# Mutating a minibinder against translation initiation factor IF-3

The starting design is a 63-residue minibinder that lays two helices against translation initiation factor IF-3.

Target: MCCSVPSHVERSAAIRDRLRINNRIRAREVRLIDENGAQVGIVPIRDALLMAEERGLDLVEVAPNAVPPVCRILDYGKFRYEQSKKEREARKNQKQVDVKQIRLEPKTDEHDLDVKAKQARRFLLDGDKVKFNLRFRGREIFHQEIGLEMLERMAEELRDVSVVEQRPTMEGRVLTLLLAPNQKARTQAQRERQQQAPRTPTQAKSQVSVPASDAAPDDQSDEEE

Starting design: SKEENKELYRELKMLQKEILKEAIEQAKDSGGEASEEQRKEAMEIAKSFQESLEEIREELMEQ

Folding the sequences together gives this model.
């Protein structure tokens, strides 16, 4: 029957679909790296397999096209597990940013708007998106231009750290603006996250919060108040 | 299949990267003449790895 074909299978270092481990390795001799990373040198495949078996480990062909092929003694299952774990942790650190919501009303005064703009700026510099929800109540819905102007002012004020992802859009009685961090803020947030990944955030750093009254620690004597 | 061959390439690249990383660390920890010899070994392995990966990549591109 004919088959003029291919001797693709006969090629010596042909591409294959699976990693060669243990008795799937077909070379007669290999450059061996032991389980500690030390080069043993070029040895017959039988000796390399025996060394891996004596250690309860696998012989893995890690450079099949080298001459001779390079093999390493290692626990392949553990290697795959550690690499998969590293990949999941890396994706978790790069997972999507949160969307923080900030509420507004058509009658929100300038002072409160400034406070909310500063809050939004902080979220954007942390890499989060900000969604402004401006709710109309009662007859306010007939004056949507006031809310639109307010949201456009917020977008303009935050323009240095954001881009408009969704222009003001009415959803029911709520006018919504969505801002995303711009390229500069995203890069800064990613850099800060990488610097903090190896350390647990500690006390002060995470917060400035709030009313800065640090309770006087030595003053515990009078809790009758 | 093509997807399995791409996965093989990725897996080999990751294995080689870890092995080189360990070799470099061992060379730094040894010191003295041992460090220089281990550095030479790491460079030889790196050269073999780079050549092997390039040949596999070329074969994948031909398919």
């Amino acid at each position: 029957m004919c088959c003029s074909v291919p001797s693709h299978v006969e090629r010596s270092a042909a591409i294959r679909d699976r990693l060669r481990i243990n008795n799937r390795i077909r070379a007669r001799e290999v450059r061996l790296i032991d389980e500690n990373g030390a080069q043993v040198g070029i040895v017959p495949i039988r000796d390399a397999l025996l060394m891996a078996e004596e250690r309860g480990l696998d012989l893995v062909e890690v450079a099949p096209n080298a001459v001779p092929p390079v093999c390493r003694i290692l626990d392949y299952g553990k290697f795959r597990y550690e690499q998969s774990k590293k990949e999941r942790e890396a994706r978790k650190n790069q997972k999507q940013v949160d969307v923080k919501q900030i509420r507004l009303e058509p009658k929100t005064d300038e002072h409160d708007l400034d406070v909310k703009a500063k809050q939004a700026r902080r979220f954007l510099l942390d890499g989060d998106k900000v969604k402004f929800n401006l709710r109309f109540r009662g007859r306010e819905i007939f004056h949507q231009e006031i809310g639109l102007e307010m949201l456009e002012r917020m977008a303009e004020e935050l323009r240095d750290v954001s881009v408009v992802e969704q222009r003001p859009t009415m959803e029911g009685r709520v006018l919504t603006l969505l801002l995303a961090p711009n390229q500069k803020a995203r890069t800064q947030a990613q850099r800060e996250r990488q610097q903090q990944a190896p350390r647990t955030p500690t006390q002060a750093k995470s917060q400035v919060s709030v009313p800065a009254s640090d309770a006087a620690p030595d003053d515990q004597s009078d809790e009758e108040e | 299949s093509k997807e399995e061959n791409k996965e093989l390439y990725r897996e080999l690249k990751m294995l080689q990267k870890e092995i080189l990383k360990e070799a470099i660390e061992q060379a730094k920890d040894s010191g003295g003449e041992a460090s220089e010899e281990q550095r030479k070994e790491a460079m030889e392995i790196a050269k073999s790895f780079q050549e092997s990966l390039e040949e596999i990549r070329e074969e994948l591109m031909e398919q």

The binder's Leu12, Leu15, Ile19 and Phe49 gather around target Val62, with polar contacts on either side. All structures and binding outcomes here are computed, not measured.

Each mutant is made from the running best, initially the starting design. Residues belong to the binder unless marked as the target's.

## Mutant 1

Q: Glu4 touches target Asp17, Glu11 hydrogen-bonds to target Tyr76, and Glu59 and, faintly, Leu60 meet target Ile15. Do Glu4 to Gln, Glu11 to Gln, Glu59 to Asp and Leu60 to Met raise predicted affinity?

A: No, it falls sharply, and the binder cannot be placed reliably. Losing Glu11's charge may contribute, but no mutation is isolated.

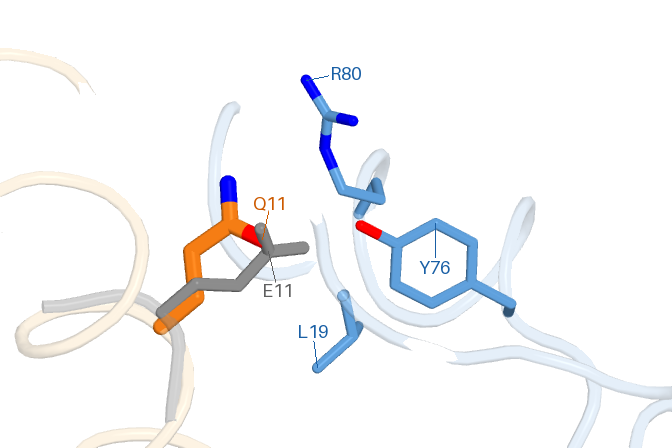
Glu11 to Gln, overlaid on the earlier pose (old side chain gray, new orange), near target Tyr76 and Arg80 (blue). These views use one predicted model apiece and draw its polar contacts as dashes; the description keeps to bonds found in a majority of the models.

## Mutant 2

Q: Are Glu59 to Asp and Leu60 to Gln, both beside target Ile15, worth pursuing?

A: Not for predicted binding, which is about unchanged. Neither new residue keeps a lasting contact, suggesting that these positions contribute little.

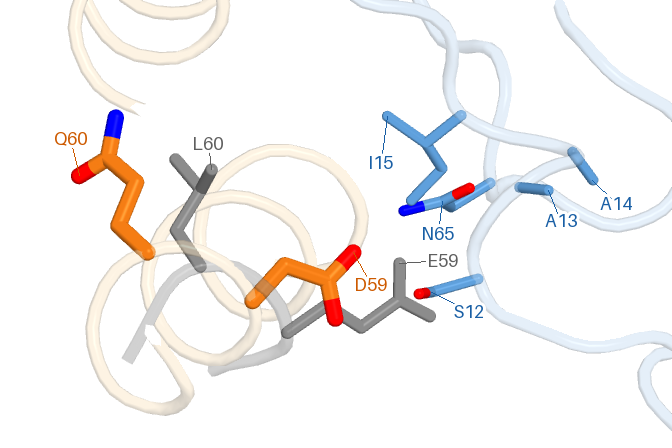
Glu59 to Asp and Leu60 to Gln, with target Ile15 and Asn65.

## Mutant 3

Q: Glu4 sits by the similarly charged target Asp17, and Ile56 rests on target Pro64. Would Glu4 to Lys and Ile56 to Leu strengthen binding?

A: No, predicted binding stays similar. Lys4 nears target Arg18, perhaps trading one repulsion for another, while Leu56 only grazes target Asn65.

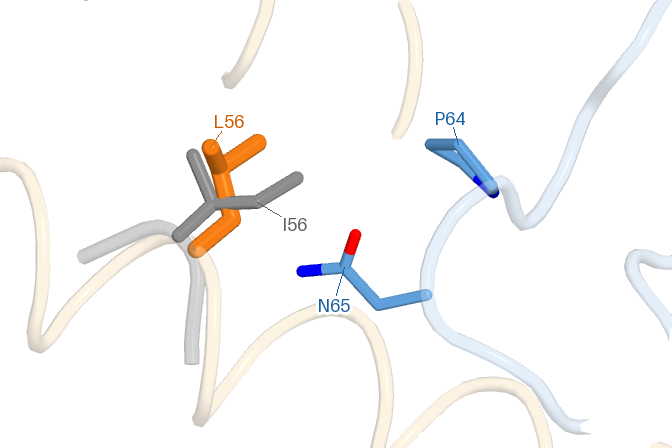
Ile56 to Leu, with target Pro64 and Asn65.

## Mutant 4

Q: Glu4 touches target Asp17, and Ile45 lies against target Ile33 and Gln39. What is the net effect of Glu4 to Ile and Ile45 to Tyr?

A: A large predicted loss, with no dependable pose. Tyrosine may be too bulky here.

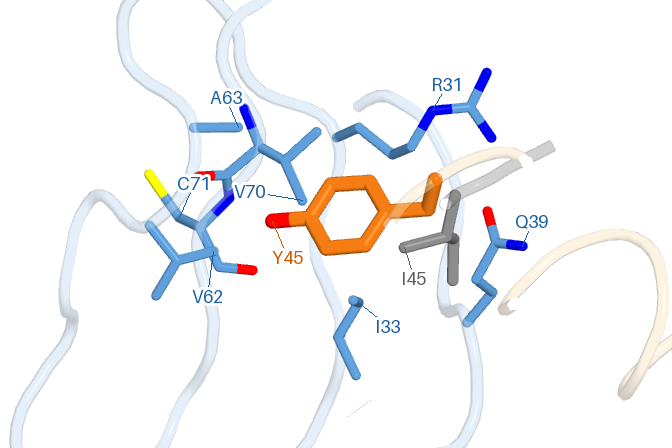
Ile45 to Tyr, overlaid on the earlier pose near target Arg31, Ile33 and Gln39.

## Mutant 5

Q: Gln16 and Gln26 hydrogen-bond to the target backbone, while Glu18 and Glu22 form salt bridges with target Lys86 and Arg72. Is binding worse or better with Gln16 to Arg, Glu18 to Arg, Glu22 to Ser and Gln26 to Phe?

A: Far worse in the prediction, which finds no convincing placement. Disturbing four polar links together probably costs too much.

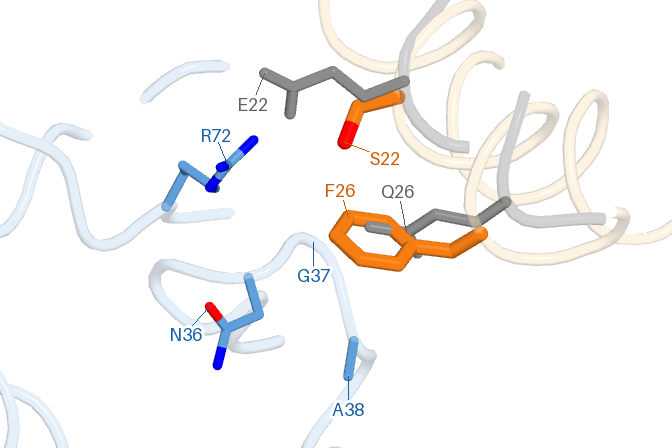
Gln26 to Phe and Glu22 to Ser, overlaid near target Asn36 and Arg72.

## Mutant 6

Q: Leu15 nestles among target Leu19, Val62 and Phe79; Glu11, Glu41 and Ile56 touch target Tyr76, Gln39 and Pro64, respectively. With Glu11 to Arg, Leu15 to Gln, Glu41 to Leu and Ile56 to Val, does the binder hold on as well?

A: No, its predicted hold is much weaker and its position uncertain. Polar Gln15 plausibly suits that hydrophobic patch poorly.

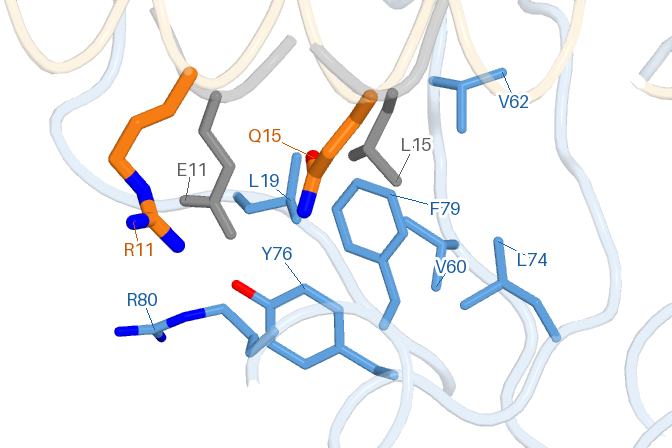
Leu15 to Gln and Glu11 to Arg, overlaid near target Val62, Phe79 and Arg80.

## Mutant 7

Q: Met14 and Glu59 touch target Gln83 and Ile15; Gln26 and Ser52 hydrogen-bond to the target backbone at Asn36 and Asn65. Do Met14 to Trp, Gln26 to Asn, Ser52 to Asn and Glu59 to Tyr improve affinity?

A: No, predicted affinity drops. Trp14 adds contact with target Phe79 and Lys86, but both backbone hydrogen bonds disappear, which may outweigh that gain.

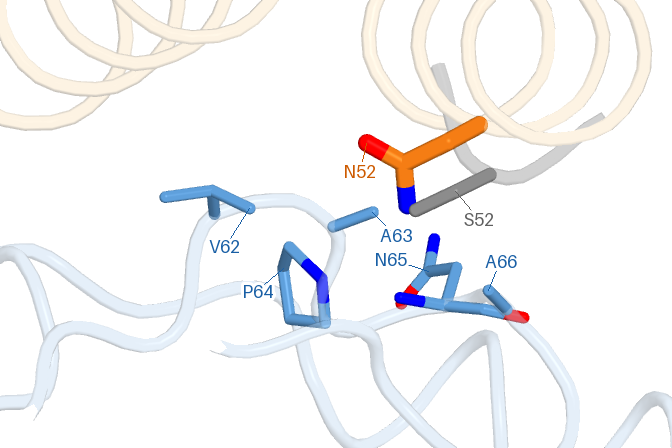
Ser52 to Asn, with target Ala63 and Asn65.

## Mutant 8

Q: Leu15 occupies the target's hydrophobic patch, and Glu55 hydrogen-bonds to target Asn65. Are Leu15 to Ile and Glu55 to Ile worth pursuing?

A: No, modelled binding is far worse, without a trustworthy pose. Isoleucine branches nearer the backbone and may fit position 15 badly, though losing the hydrogen bond could also matter.

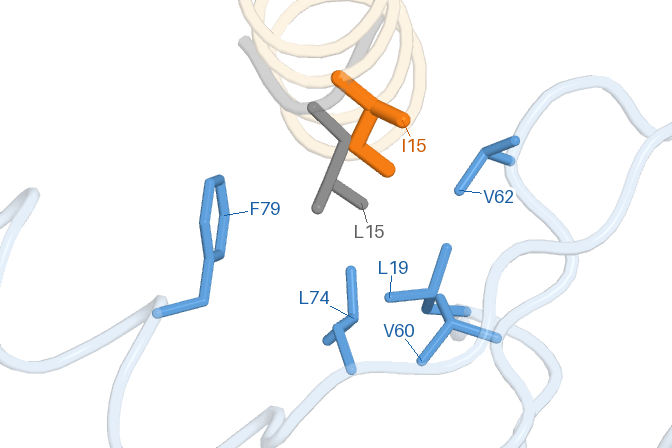
Leu15 to Ile, overlaid near target Leu19, Val62 and Phe79.

## Mutant 9

Q: Ile19 leans on target Val62 and Arg72; Glu37 has no regular target partner. Would Ile19 to Thr and Glu37 to Ala strengthen binding?

A: Yes, predicted binding strengthens, and this becomes the running best. Thr19 touches target Ile33 and hydrogen-bonds to target Arg72. Ala37 stays off the interface, so threonine's hydroxyl is the likelier cause.

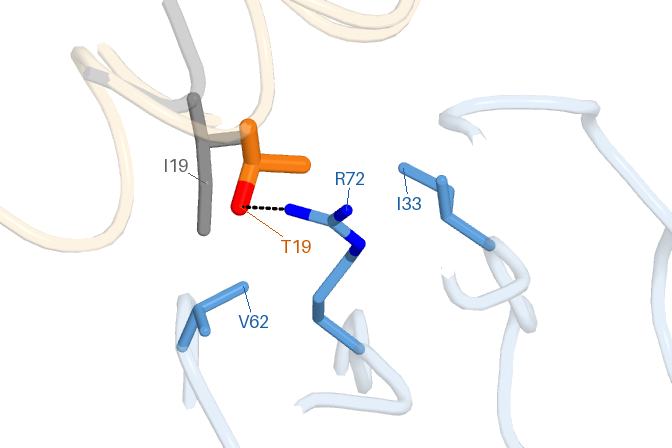
Ile19 to Thr, with target Ile33, Val62 and Arg72.

## Mutant 10

Q: Glu11 bonds with target Tyr76 and Arg80, and Glu22 with target Arg72; Ala23 and Ser52 skim target loops. What is the net effect of Glu11 to Val, Glu22 to Asp, Ala23 to Met and Ser52 to Asp?

A: A predicted gain, and all four are carried forward. Met23 reaches target Ile33, Gly37 and Gln39, Asp52 hydrogen-bonds to target Asn65, and Asp22 keeps the salt bridge. Val11 makes little contact, but Glu7 now pairs with target Arg80. The added loop contacts may explain the gain.

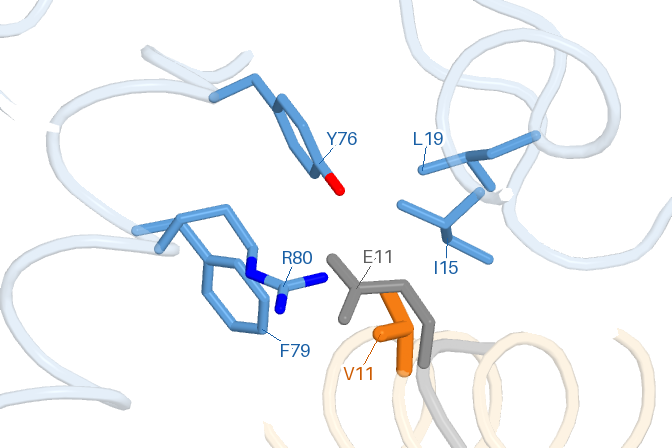
Glu11 to Val, with target Tyr76 and Arg80.

## Mutant 11

Q: Leu15 still contacts target Leu19, Val62 and Phe79; Gln26 now rests on target Gly37 and Ala38. Does the binder hold on as well with Leu15 to Asn and Gln26 to Asn?

A: No, its modelled hold is far weaker, with no settled pose. Burying an amide at position 15 is probably costly.

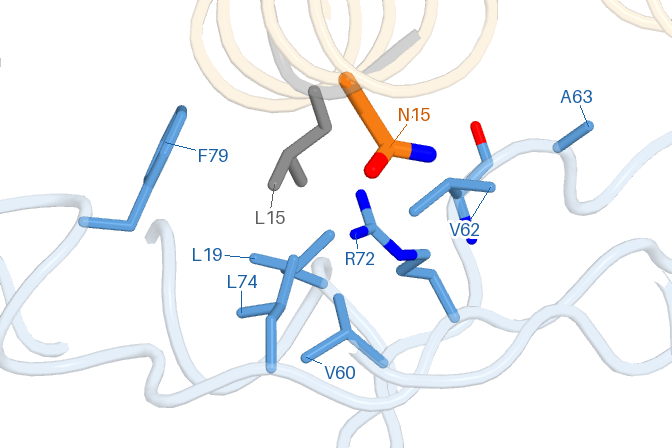
Leu15 to Asn, overlaid near target Leu19, Val62 and Phe79.

## Mutant 12

Q: Met14, Leu15 and Glu55 touch target Gln83, Val62 and Asn65, respectively; Glu18 now only brushes the target. Do Met14 to Leu, Leu15 to Asn, Glu18 to Ala and Glu55 to Asp raise affinity?

A: No, predicted affinity plunges, and placement is unreliable. Asn15, shared with the previous mutant, is the main suspect.

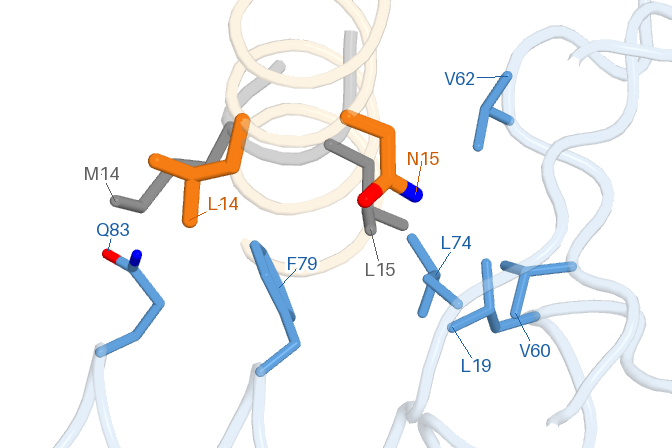
Leu15 to Asn and Met14 to Leu, overlaid near target Val62, Phe79 and Gln83.

## Mutant 13

Q: Leu15 and, lightly, Glu18 meet target Phe79; Thr19 hydrogen-bonds to target Arg72, and Glu55 touches target Asn65. Are Leu15 to Trp, Glu18 to Lys, Thr19 to Leu and Glu55 to Ile worth pursuing?

A: No, computed binding is far worse, with no clear pose. Tryptophan may overfill the patch, and Leu19 lacks threonine's hydroxyl.

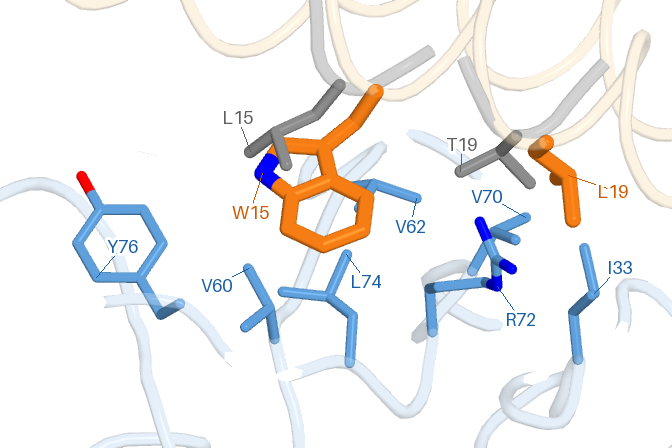
Leu15 to Trp and Thr19 to Leu, overlaid near target Val62 and Arg72.

## Mutant 14

Q: Glu18 grazes target Arg72, Phe79 and Lys86, while Ile56 now just reaches target Asn65. Would Glu18 to Lys and Ile56 to Leu strengthen binding?

A: Yes, predicted binding improves, and both join the running best. Lys18 lies against target Phe79 and Leu56 against target Pro64. Leu56 brought no evident gain in mutant 3, so lysine's long chain or the changed surroundings may be responsible.

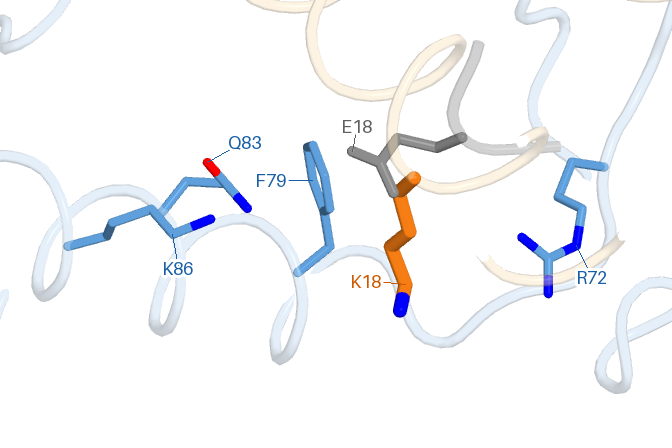
Glu18 to Lys, with target Phe79 and Lys86.

## Mutant 15

Q: Phe49 covers target Val62, Ala63 and Val70, Ile45 meets target Arg31, Leu60 brushes target Arg18, and Lys2 lacks a target partner. What is the net effect of Lys2 to Glu, Ile45 to Val, Phe49 to Tyr and Leu60 to Ile?

A: A large predicted loss, leaving the pose in doubt. Tyr49 may push a hydroxyl into nonpolar surroundings.

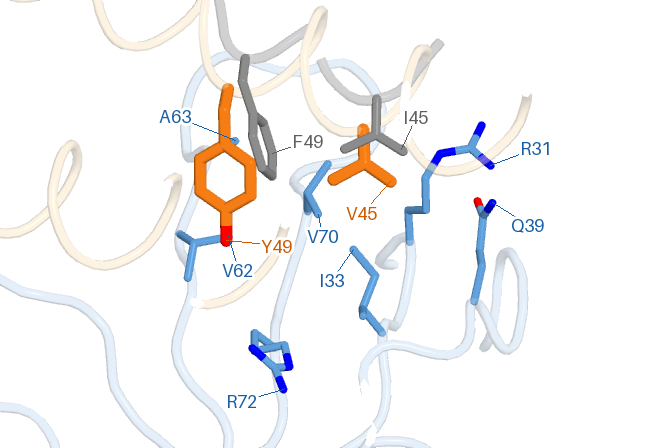
Phe49 to Tyr and Ile45 to Val, overlaid near target Arg31, Val62 and Val70.

## Mutant 16

Q: Met14 touches target Gln83, and Met43 makes no consistent target contact. Is binding worse or better with Met14 to Phe and Met43 to Phe?

A: Worse, as modelled. Phe14 adds target Phe79, and Phe43 stays off the interface. Gln16 loses its packing against target Val62, and Asp52 its hydrogen bond to target Ala66, but other contacts appear, leaving the cause unclear.

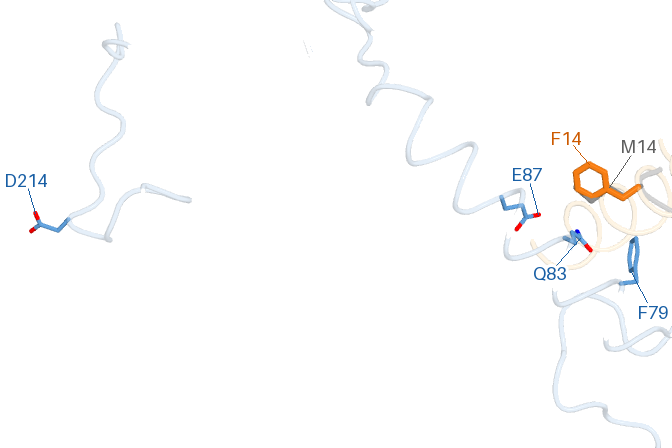
Met14 to Phe, with target Phe79 and Gln83.

## Mutant 17

Q: Met14 rests on target Gln83, while Lys17 has no stable target partner. Is binding worse or better with Met14 to Phe and Lys17 to Glu?

A: Neither; predicted binding is about the same, and the running best stands. Phe14 trades target Gln83 for Phe79. This hints that Phe43 caused the previous loss, unless Glu17 compensates here.

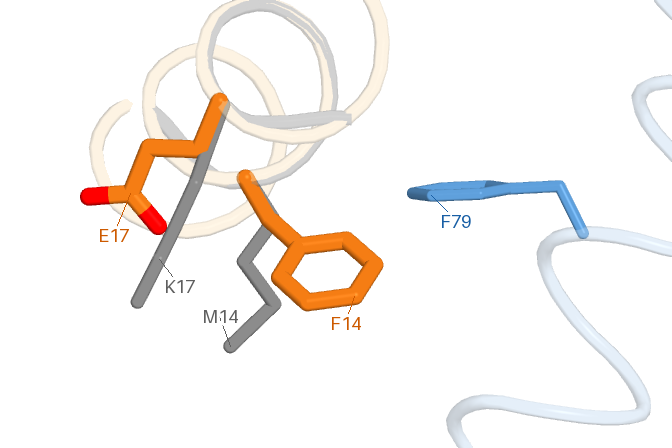
Met14 to Phe and Lys17 to Glu, with target Phe79 and the old binder laid onto the new pose.

## The best design

Mutant 14 is the best overall, with far better predicted binding than the start. It carries Val11, Lys18, Thr19, Asp22, Met23, Ala37, Asp52 and Leu56.

Final design: SKEENKELYRVLKMLQKKTLKDMIEQAKDSGGEASEAQRKEAMEIAKSFQEDLEELREELMEQ

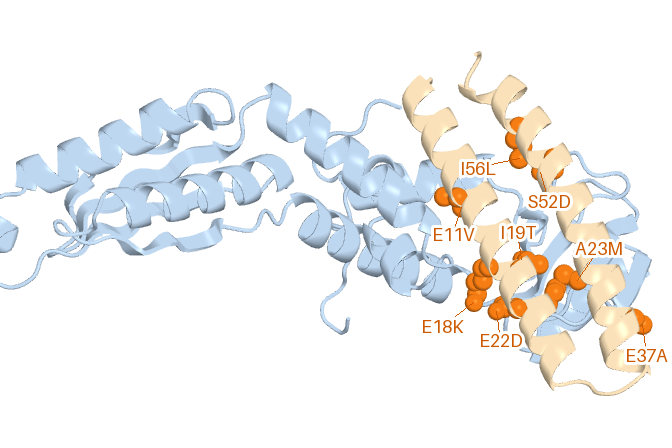
The final complex, with the target pale blue, the binder pale orange and mutated side chains as orange spheres.

## What this target wants

The predictions favor a hydrophobic center of Leu12, Leu15 and Phe49 around target Val62, whose backbone hydrogen-bonds to Gln16. Beside it, they favor a small polar residue at 19 and an acid at 22, both facing target Arg72. At the edges, the favored design has Asp52 hydrogen-bonding to the target's Asn65–Ala66 backbone, and the aliphatic chains of Lys18, Met23 and Leu56 covering target Phe79, Ile33 and Pro64.

The predictions argue against replacing Leu15, since every mutant that does so fares far worse. They also caution against tyrosine at 45 or 49 and against removing several polar links together, and they show no gain from aromatics at 14. Because the mutations come in groups, each lesson about a single position remains an inference.